# Mutating a minibinder against Streptomyces WhiB

The binder covers a surface of the Streptomyces transcriptional regulator WhiB made of an aromatic patch, the charged residues around it, and the neighboring N-terminal tail. It is a helical minibinder of 67 residues.

Target sequence: MSNYTGSVPDTARKTDWRTRAACQDVDPEIFFSALSEETAKAVCRSCPVVEQCLQFALDEDIQFGVYGGLNEDERRSLRRQAVRRQLTTEELTERSRYARQPKEPRTLAWLFEINTIAAFGDHLTWTGPNKAKFQGRTYTPKQVAFLVGRGRPATGILRSTCGTPECVRPEHIADTAERHSMTPEVDAA

Starting binder: MSEEKALKFYKELVEVAGPYYPGPHGHHEASKYFKGFMEKLAKAKDYDKLIKEAIEEYKRELEEAFQ

The two are predicted to dock like this:
């Protein structure tokens, strides 16, 4: 008699929702490696039972791998949110749909967007730190705005052109090179 | 039981589970079985015999469950 048997659960039967999973014939190892994580998530996004799978992983407290389109850290975050905010099943499901969406690459434009807010008079106000770090470099808010708006680094000093010194709207900032070109020769006529 | 032997046992359980479960689910189900085994290990005198018996029992249980 075996002392070592775990029960095979009733959900192992042929009518189990897992029989409909898109990962049926996929190499299982892709779900456990950081190098293949995006491939695994793409499989899960095409899966007709992705929401059942995620709920199963949350209920079972699965500690490793991509299940239901989310890695273990993302599932842990989602569980903490559910407890902290007392989410209903419907609210949790909706947050899980957002969490499964492919994330845009974190770019300088993304950093700019999350650290700015619209201000009166068509200006933008910087809401982030005065020294923004991105990919090992440190930028001022105006440097981020200029690089995003022009696609090139500033030449010289960045100054507002709109009368609002703290404004970081790219169209309201000029570097030294642009200010030189904005100072036309006086017409003698 | 050594970490090397425990890892080999777990991998063998994963191989047994693989035909019955999609994608990563075989690993999860095998891990539950492995955990049940480890909880009983302190009573054992002969790990190699018990591991062999556990593999054969897991095969039987999966065959019955997926009939």
């Amino acid at each position: 008699m075996s002392n070592y048997t775990g029960s095979v659960p009733d959900t192992a039967r042929k009518t189990d929702w897992r029989t409909r999973a898109a990962c049926q014939d996929v190499d299982p190892e892709i779900f456990f490696s950081a190098l293949s994580e995006e491939t695994a998530k793409a499989v899960c996004r095409s899966c007709p039972v992705v929401e059942q799978c995620l709920q199963f992983a949350l209920d079972e407290d699965i500690q490793f791998g991509v299940y239901g389109g989310l890695n273990e850290d993302e599932r842990r975050s989602l569980r903490r949110q559910a407890v902290r905010r007392q989410l209903t099943t419907e609210e949790l499901t909706e947050r899980s749909r957002y969490a499964r969406q492919p994330k845009e690459p974190r770019t300088l434009a993304w950093l700019f967007e999350i650290n700015t807010i619209a201000a009166f008079g068509d200006h933008l106000t910087w809401t982030g730190p005065n020294k923004a770090k991105f990919q090992g470099r440190t930028y001022t808010p105006k440097q981020v705005a200029f690089l995003v708006g022009r696609g090139r680094p500033a030449t010289g000093i960045l100054r507002s052109t709109c009368g609002t010194p703290e404004c970081v709207r790219p169209e309201h900032i000029a570097d030294t090179a642009e200010r030189h070109s904005m100072t036309p020769e006086v017409d003698a006529a | 039981m050594s970490e090397e032997k425990a890892l080999k046992f777990y991998k063998e359980l994963v191989e047994v589970a693989g035909p019955y479960y999609p994608g990563p689910h075989g690993h999860h189900e095998a891990s539950k079985y492995f955990k049940g085994f480890m909880e009983k290990l302190a009573k054992a005198k002969d790990y190699d015999k018990l591991i062999k018996e556990a593999i054969e029992e897991y095969k039987r249980e999966l065959e019955e469950a997926f009939q």

All structures and binding effects here are computed, and would need confirming by experiment.

At the start, a binder loop and the beginning of helix 2 lie against the target's W17, R18, F31, F32, F56 and Y67. The rest of helix 2, with helix 3, meets the tail. Each round mutates the best design so far and is compared with it.

## E to H at position 29

The binder's E29, in helix 2, forms a salt bridge with the target's R18. Histidine here is predicted to diminish binding sharply, and the starting design is kept. No reliable complex emerges. A bulkier, mostly neutral ring may be a poor substitute for an acid so near an arginine.

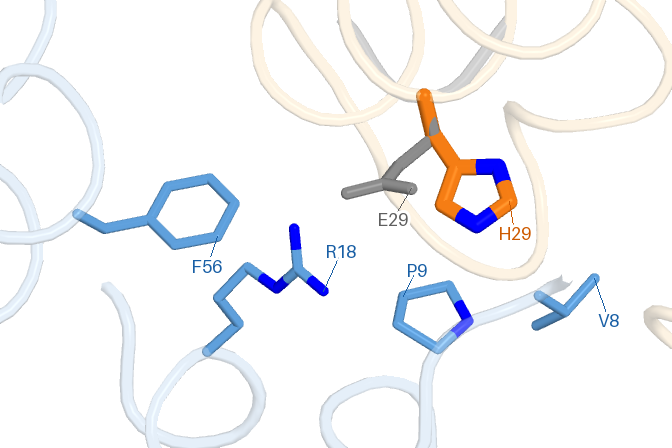
E to H at position 29, overlaid on the earlier pose, with the old side chain gray, the new one orange, and target residues V8, P9, R18 and F56 blue. These views use one predicted model apiece and draw its polar contacts as dashes; only those that persist from model to model count as bonds in the text.

## H to Q at position 27 and Y to W at position 33

In helix 2, the binder's H27 rests on the target's P28 and F32 and hydrogen-bonds to the target's E29, while the binder's Y33 lies against T5 and G6 of the tail. The pair scores below the starting design and is dropped. The binder's placement becomes uncertain, and either mutation could be responsible.

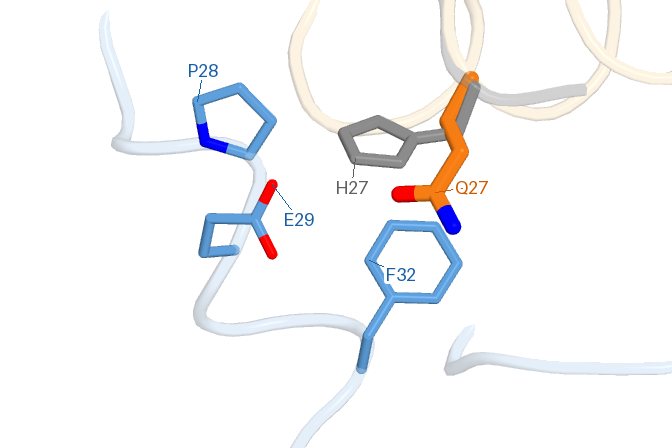
H to Q at position 27, overlaid on the earlier pose, near target P28, E29 and F32.

## K to N at position 43

The binder's K43, further along helix 2, has no lasting contact with the target. The calculation favors asparagine, which is carried forward. It makes no lasting contact either, so the interface does not explain the gain.

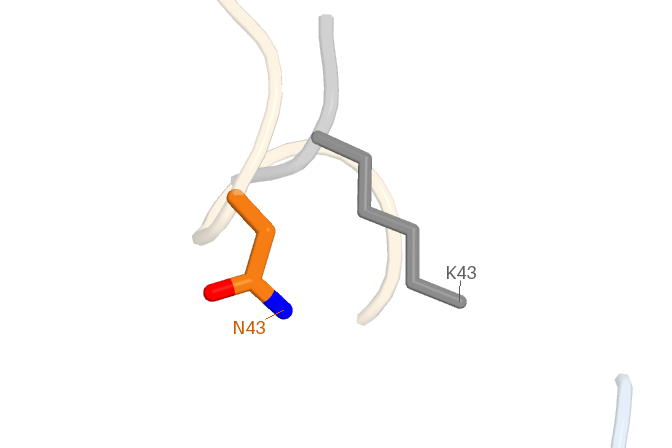
K to N at position 43, with no target residue near enough to show.

## P to Y at position 24

The binder's P24 begins helix 2, nestling against the target's F31, F32 and Y67, with a backbone hydrogen bond to Y67. Tyrosine is predicted to be highly damaging and is discarded. The model finds no dependable binding mode. Proline's compact, rigid ring probably both starts the helix and fits a space too tight for a large aromatic group.

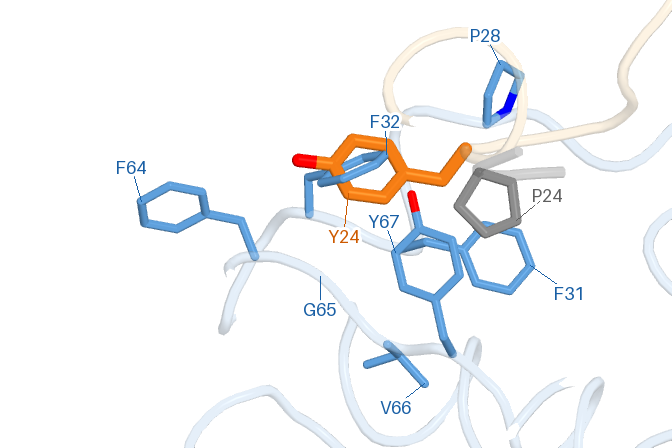
P to Y at position 24, overlaid on the earlier pose, near target F31, F32 and Y67.

## Y to E at position 20

The binder's Y20, in helix 1, does not consistently touch the target. Glutamate scores far below the best design so far and is not kept. The complex is no longer predicted with confidence. Target contacts offer no explanation, though the tyrosine may support the binding loop that follows it.

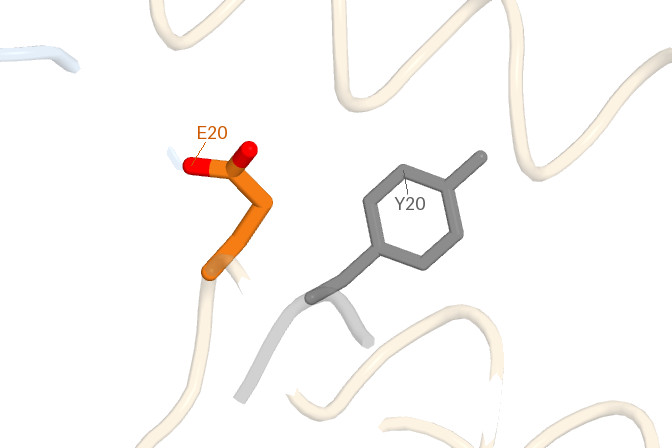
Y to E at position 20, with no target residue within drawing range.

## H to D at position 25 and H to Y at position 28

Both binder histidines sit in helix 2, over the aromatic patch. H25 touches the target's W17, R18, F56 and Y67, while H28 touches its F56, E60, I62 and Y67 and hydrogen-bonds to E60. The calculation strongly disfavors the pair, so both histidines stay. No trustworthy pose results. Burying an acid among aromatic rings could be costly, as could crowding in a tyrosine, but this round cannot separate the two.

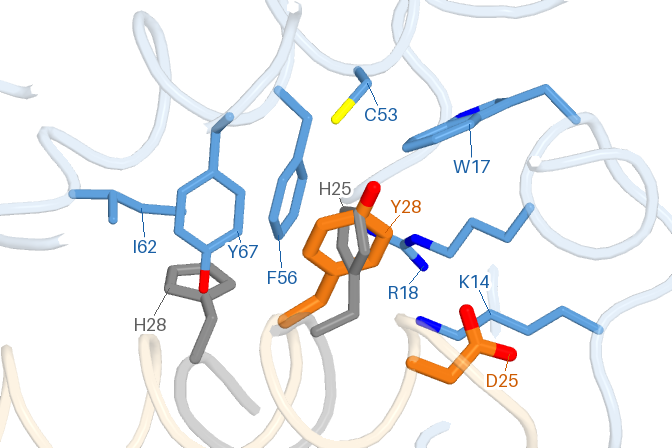
H to D at position 25 and H to Y at position 28, near target W17, R18, F56, I62 and Y67.

## E to L at position 61

The binder's E61, in helix 3, initially hydrogen-bonded to the target's T5, but has no stable contact in the best design so far. Leucine is predicted to boost binding and joins the design.

The pose shifts, bringing the binder's L61 and L62 against the target's P9 and the binder's E57 against the target's Y4. A nonpolar side chain likely suits the proline ring better than a carboxylate does. The gain comes even though the binder's E29 now lies near a like charge, the target's D10.

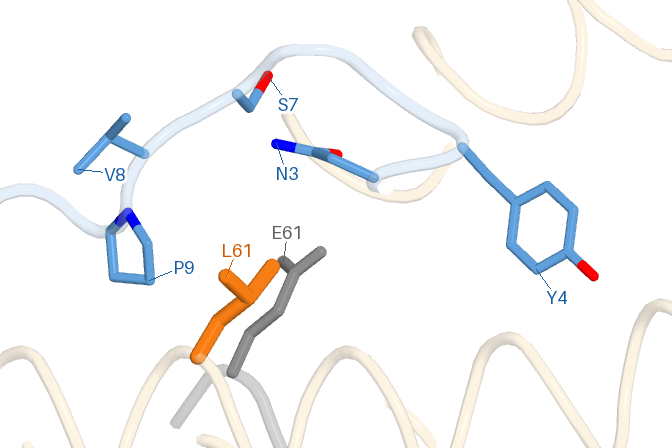
E to L at position 61, near target Y4, S7, V8 and P9.

## G to M at position 36

The binder's G36, in helix 2, only grazes the target's Y4 and T5. A large loss of binding is predicted for methionine, so glycine remains. The variant has no well-defined placement. Having no side chain at this position may be what leaves room for the tail.

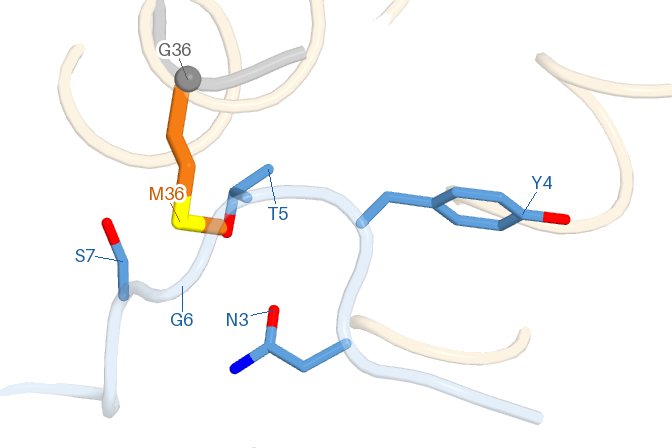
G to M at position 36, overlaid on the earlier pose, near target Y4, T5 and G6.

## F to L at position 34 and A to L at position 54

The binder's F34, in helix 2, makes no regular target contact, and its A54, in helix 3, just reaches the target's Y4. Together the mutations are predicted to be advantageous, and both are adopted. L54 now packs against Y4, while L34 stays off the interface. Better cover for the tyrosine ring is a plausible cause, but neither mutation is tested alone.

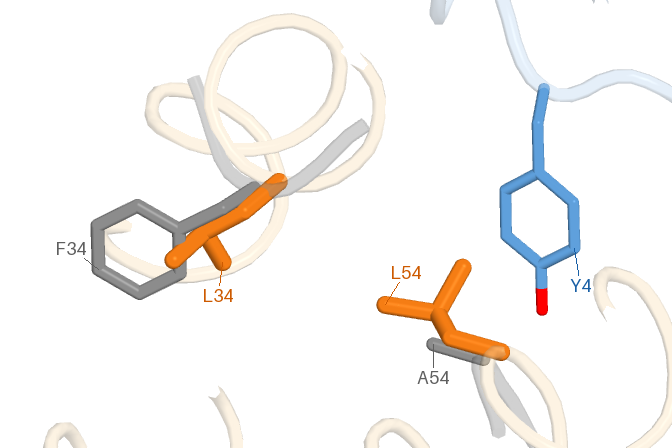
F to L at position 34 and A to L at position 54, with target Y4.

## P to F at position 24

The binder's P24 still sits against the target's F31, F32 and Y67. Phenylalanine is heavily disfavored by the calculation, and proline is retained. As with tyrosine, no credible complex forms. This suggests that the trouble is ring bulk or lost backbone rigidity, rather than tyrosine's hydroxyl.

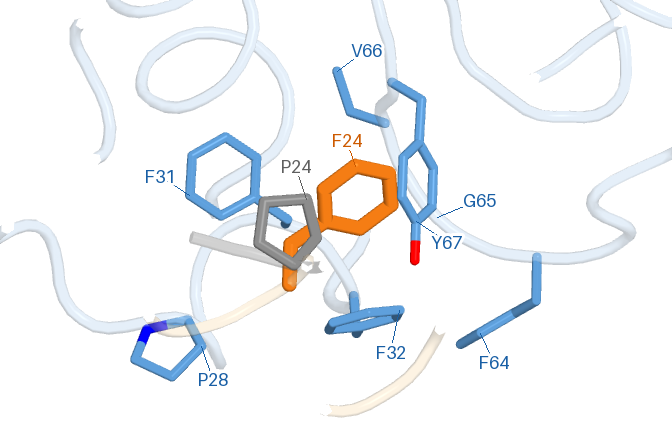
P to F at position 24, overlaid on the earlier pose, near target F31, F32 and Y67.

## E to D at position 29

The binder's E29 pairs with the target's R18 and lies close to the target's D10. Aspartate is predicted to be tolerated, with no clear change, and the design keeps glutamate.

The shorter acid loses the salt bridge, leaves the vicinity of D10, and brushes the target's Y4, S7 and V8. The binder's Y21 moves from the target's R18 to its P9. The bridge thus seems dispensable, perhaps because less repulsion offsets its loss. Histidine's earlier result may reflect its bulk or lack of negative charge.

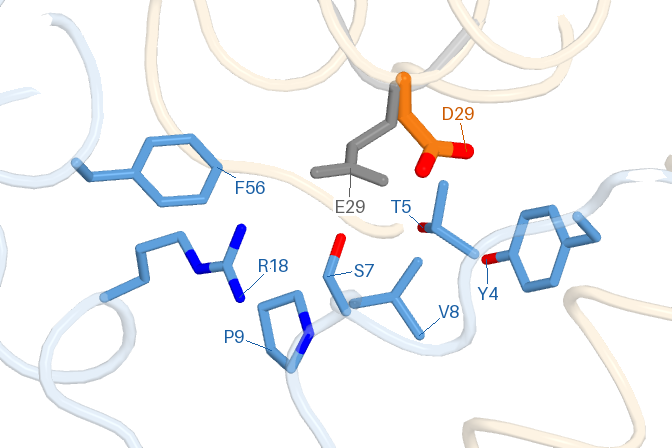
E to D at position 29, near target Y4, S7, V8 and R18.

## H to W at position 25

The binder's H25 lies against the target's W17, R18, F56 and Y67, and by now also hydrogen-bonds to R18. Tryptophan scores far lower and is set aside. It reaches further, to the target's C53, A57 and I62, but the hydrogen bond disappears, the pose shifts, and the binder's H28 loses the target's F56. The larger ring appears to gain its contacts at the expense of the surrounding fit.

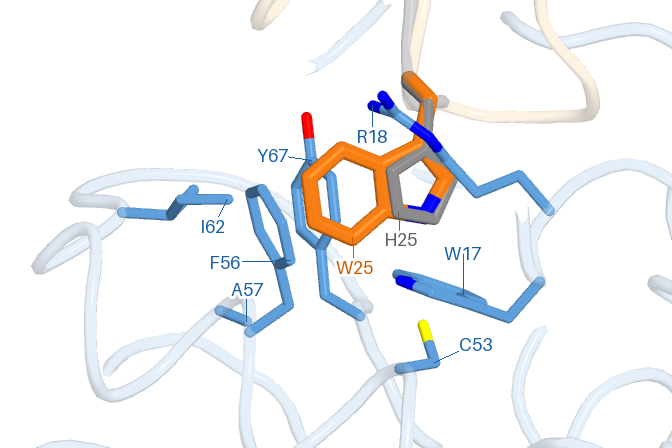
H to W at position 25, near target W17, R18, C53, F56, A57, I62 and Y67.

## H to F at position 27

The binder's H27 combines packing on the target's P28 and F32 with a hydrogen bond to the target's E29. Phenylalanine is predicted to diminish binding and is not carried forward. It preserves the packing but cannot make the hydrogen bond, which probably accounts for the drop.

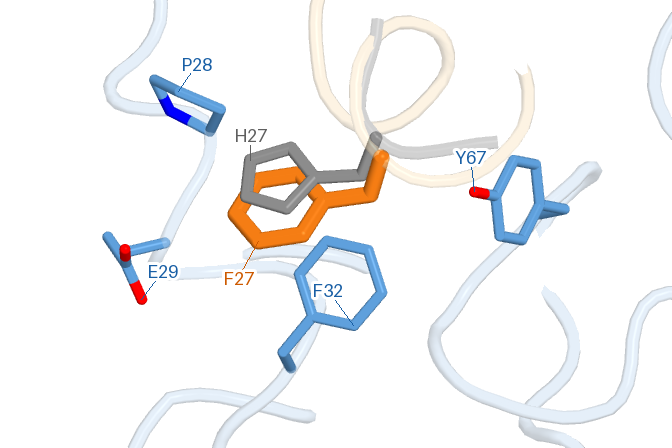
H to F at position 27, near target P28, E29 and F32.

## G to K at position 23

The binder's G23, in the loop, makes a backbone-to-backbone hydrogen bond with the target's C23. The calculation marks lysine as severely damaging, and glycine stays. The binder cannot be placed reliably. So close an approach may need glycine's small size and backbone freedom.

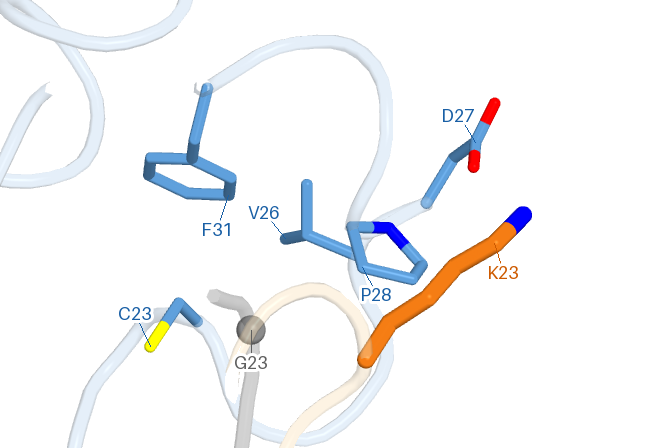
G to K at position 23, overlaid on the earlier pose, near target C23, V26, P28 and F31.

## H to F at position 25

The binder's H25 remains in the aromatic patch, hydrogen-bonded to the target's R18. Phenylalanine scores below it, though less steeply than tryptophan, and is dropped.

The new ring keeps histidine's packing partners and adds the target's C53, but loses the hydrogen bond. The binder's P24 gains the target's C23, while the binder's P22 slips off target A21 and C23, and its H28 off target Y67. A small ring able to hydrogen-bond seems to fit best.

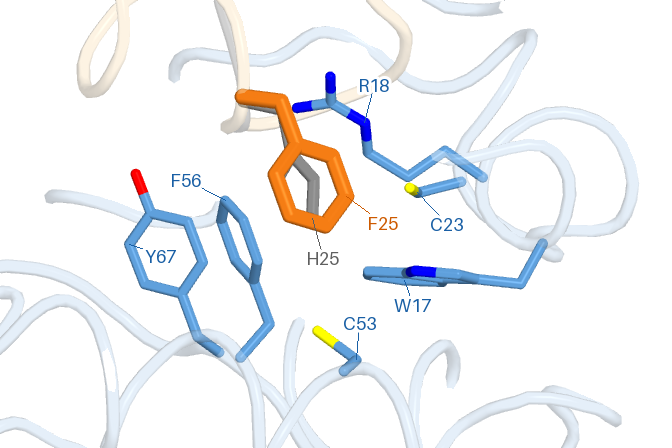
H to F at position 25, near target W17, R18, C53, F56 and Y67.

## K to L at position 40

The binder's K40, in helix 2, leans on the target's Y4. Predicted binding is essentially unchanged with leucine, so lysine is left in place. Leucine hardly reaches the ring, suggesting that this contact contributes little.

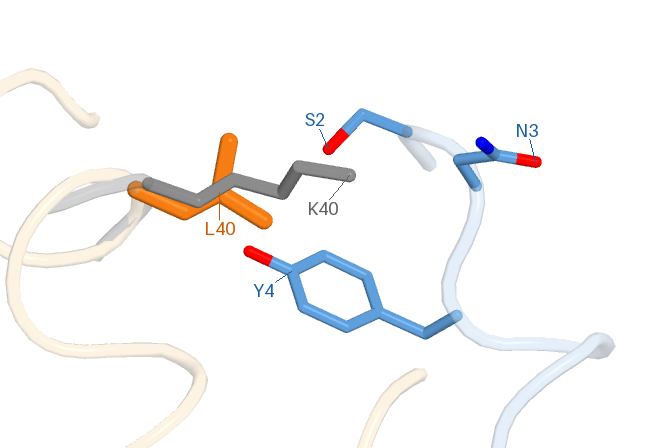
K to L at position 40, near target S2, N3 and Y4.

## A to D at position 65

The binder's A65, near the end of helix 3, rests against the target's T11. Aspartate is strongly disfavored by the calculation and is not adopted. It forms a salt bridge with the target's R13, but the pose shifts. The new charge pair probably does not repay the disturbance to a close fit.

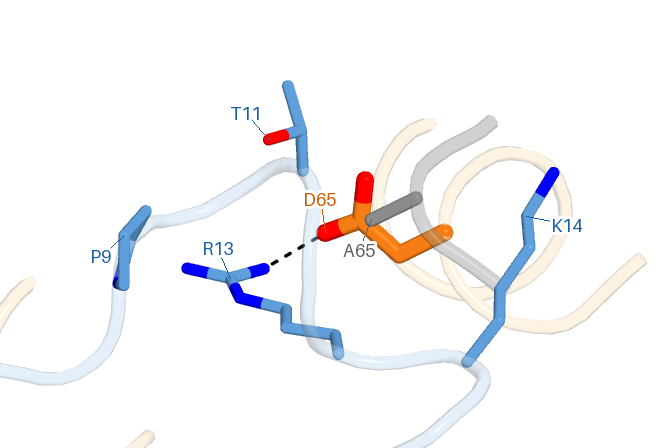
A to D at position 65, near target P9, T11, R13 and K14.

## The resulting design

The best design overall carries F to L at position 34, K to N at position 43, A to L at position 54 and E to L at position 61. It scores far above the start, and its interface is predicted with confidence.

Final binder: MSEEKALKFYKELVEVAGPYYPGPHGHHEASKYLKGFMEKLANAKDYDKLIKELIEEYKRLLEEAFQ

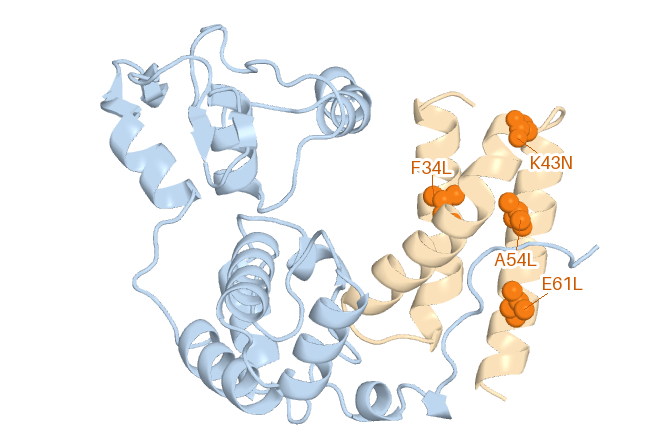
The whole final complex, with the target pale blue, the binder pale orange, and side chains that differ from the start as orange spheres.

## What this target wants from a binder

The predictions favor preserving the binder's central motif: G23 for backbone pairing with the target's C23, P24 against the target's F31, F32 and Y67, and small, hydrogen-bonding histidines at 25 and 27 facing the target's R18 and E29, respectively. The binder's H28 and K32 engage the target's E60, although neither is tested alone. Either acid serves at binder position 29.

Along the tail, they favor nonpolar packing from helix 3, with L61 on the target's P9 and, less certainly, L54 on its Y4. Small residues at binder positions 36 and 65 are preferred, as are Y20 and N43 away from the interface. Position 40 accepts lysine or leucine.

The calculations argue against large aromatics at binder positions 24 and 25, histidine at 29, phenylalanine at 27, long side chains in place of the glycines at 23 and 36, and acids at 20 and 65. Extra contacts or a new salt bridge do not by themselves improve predicted binding.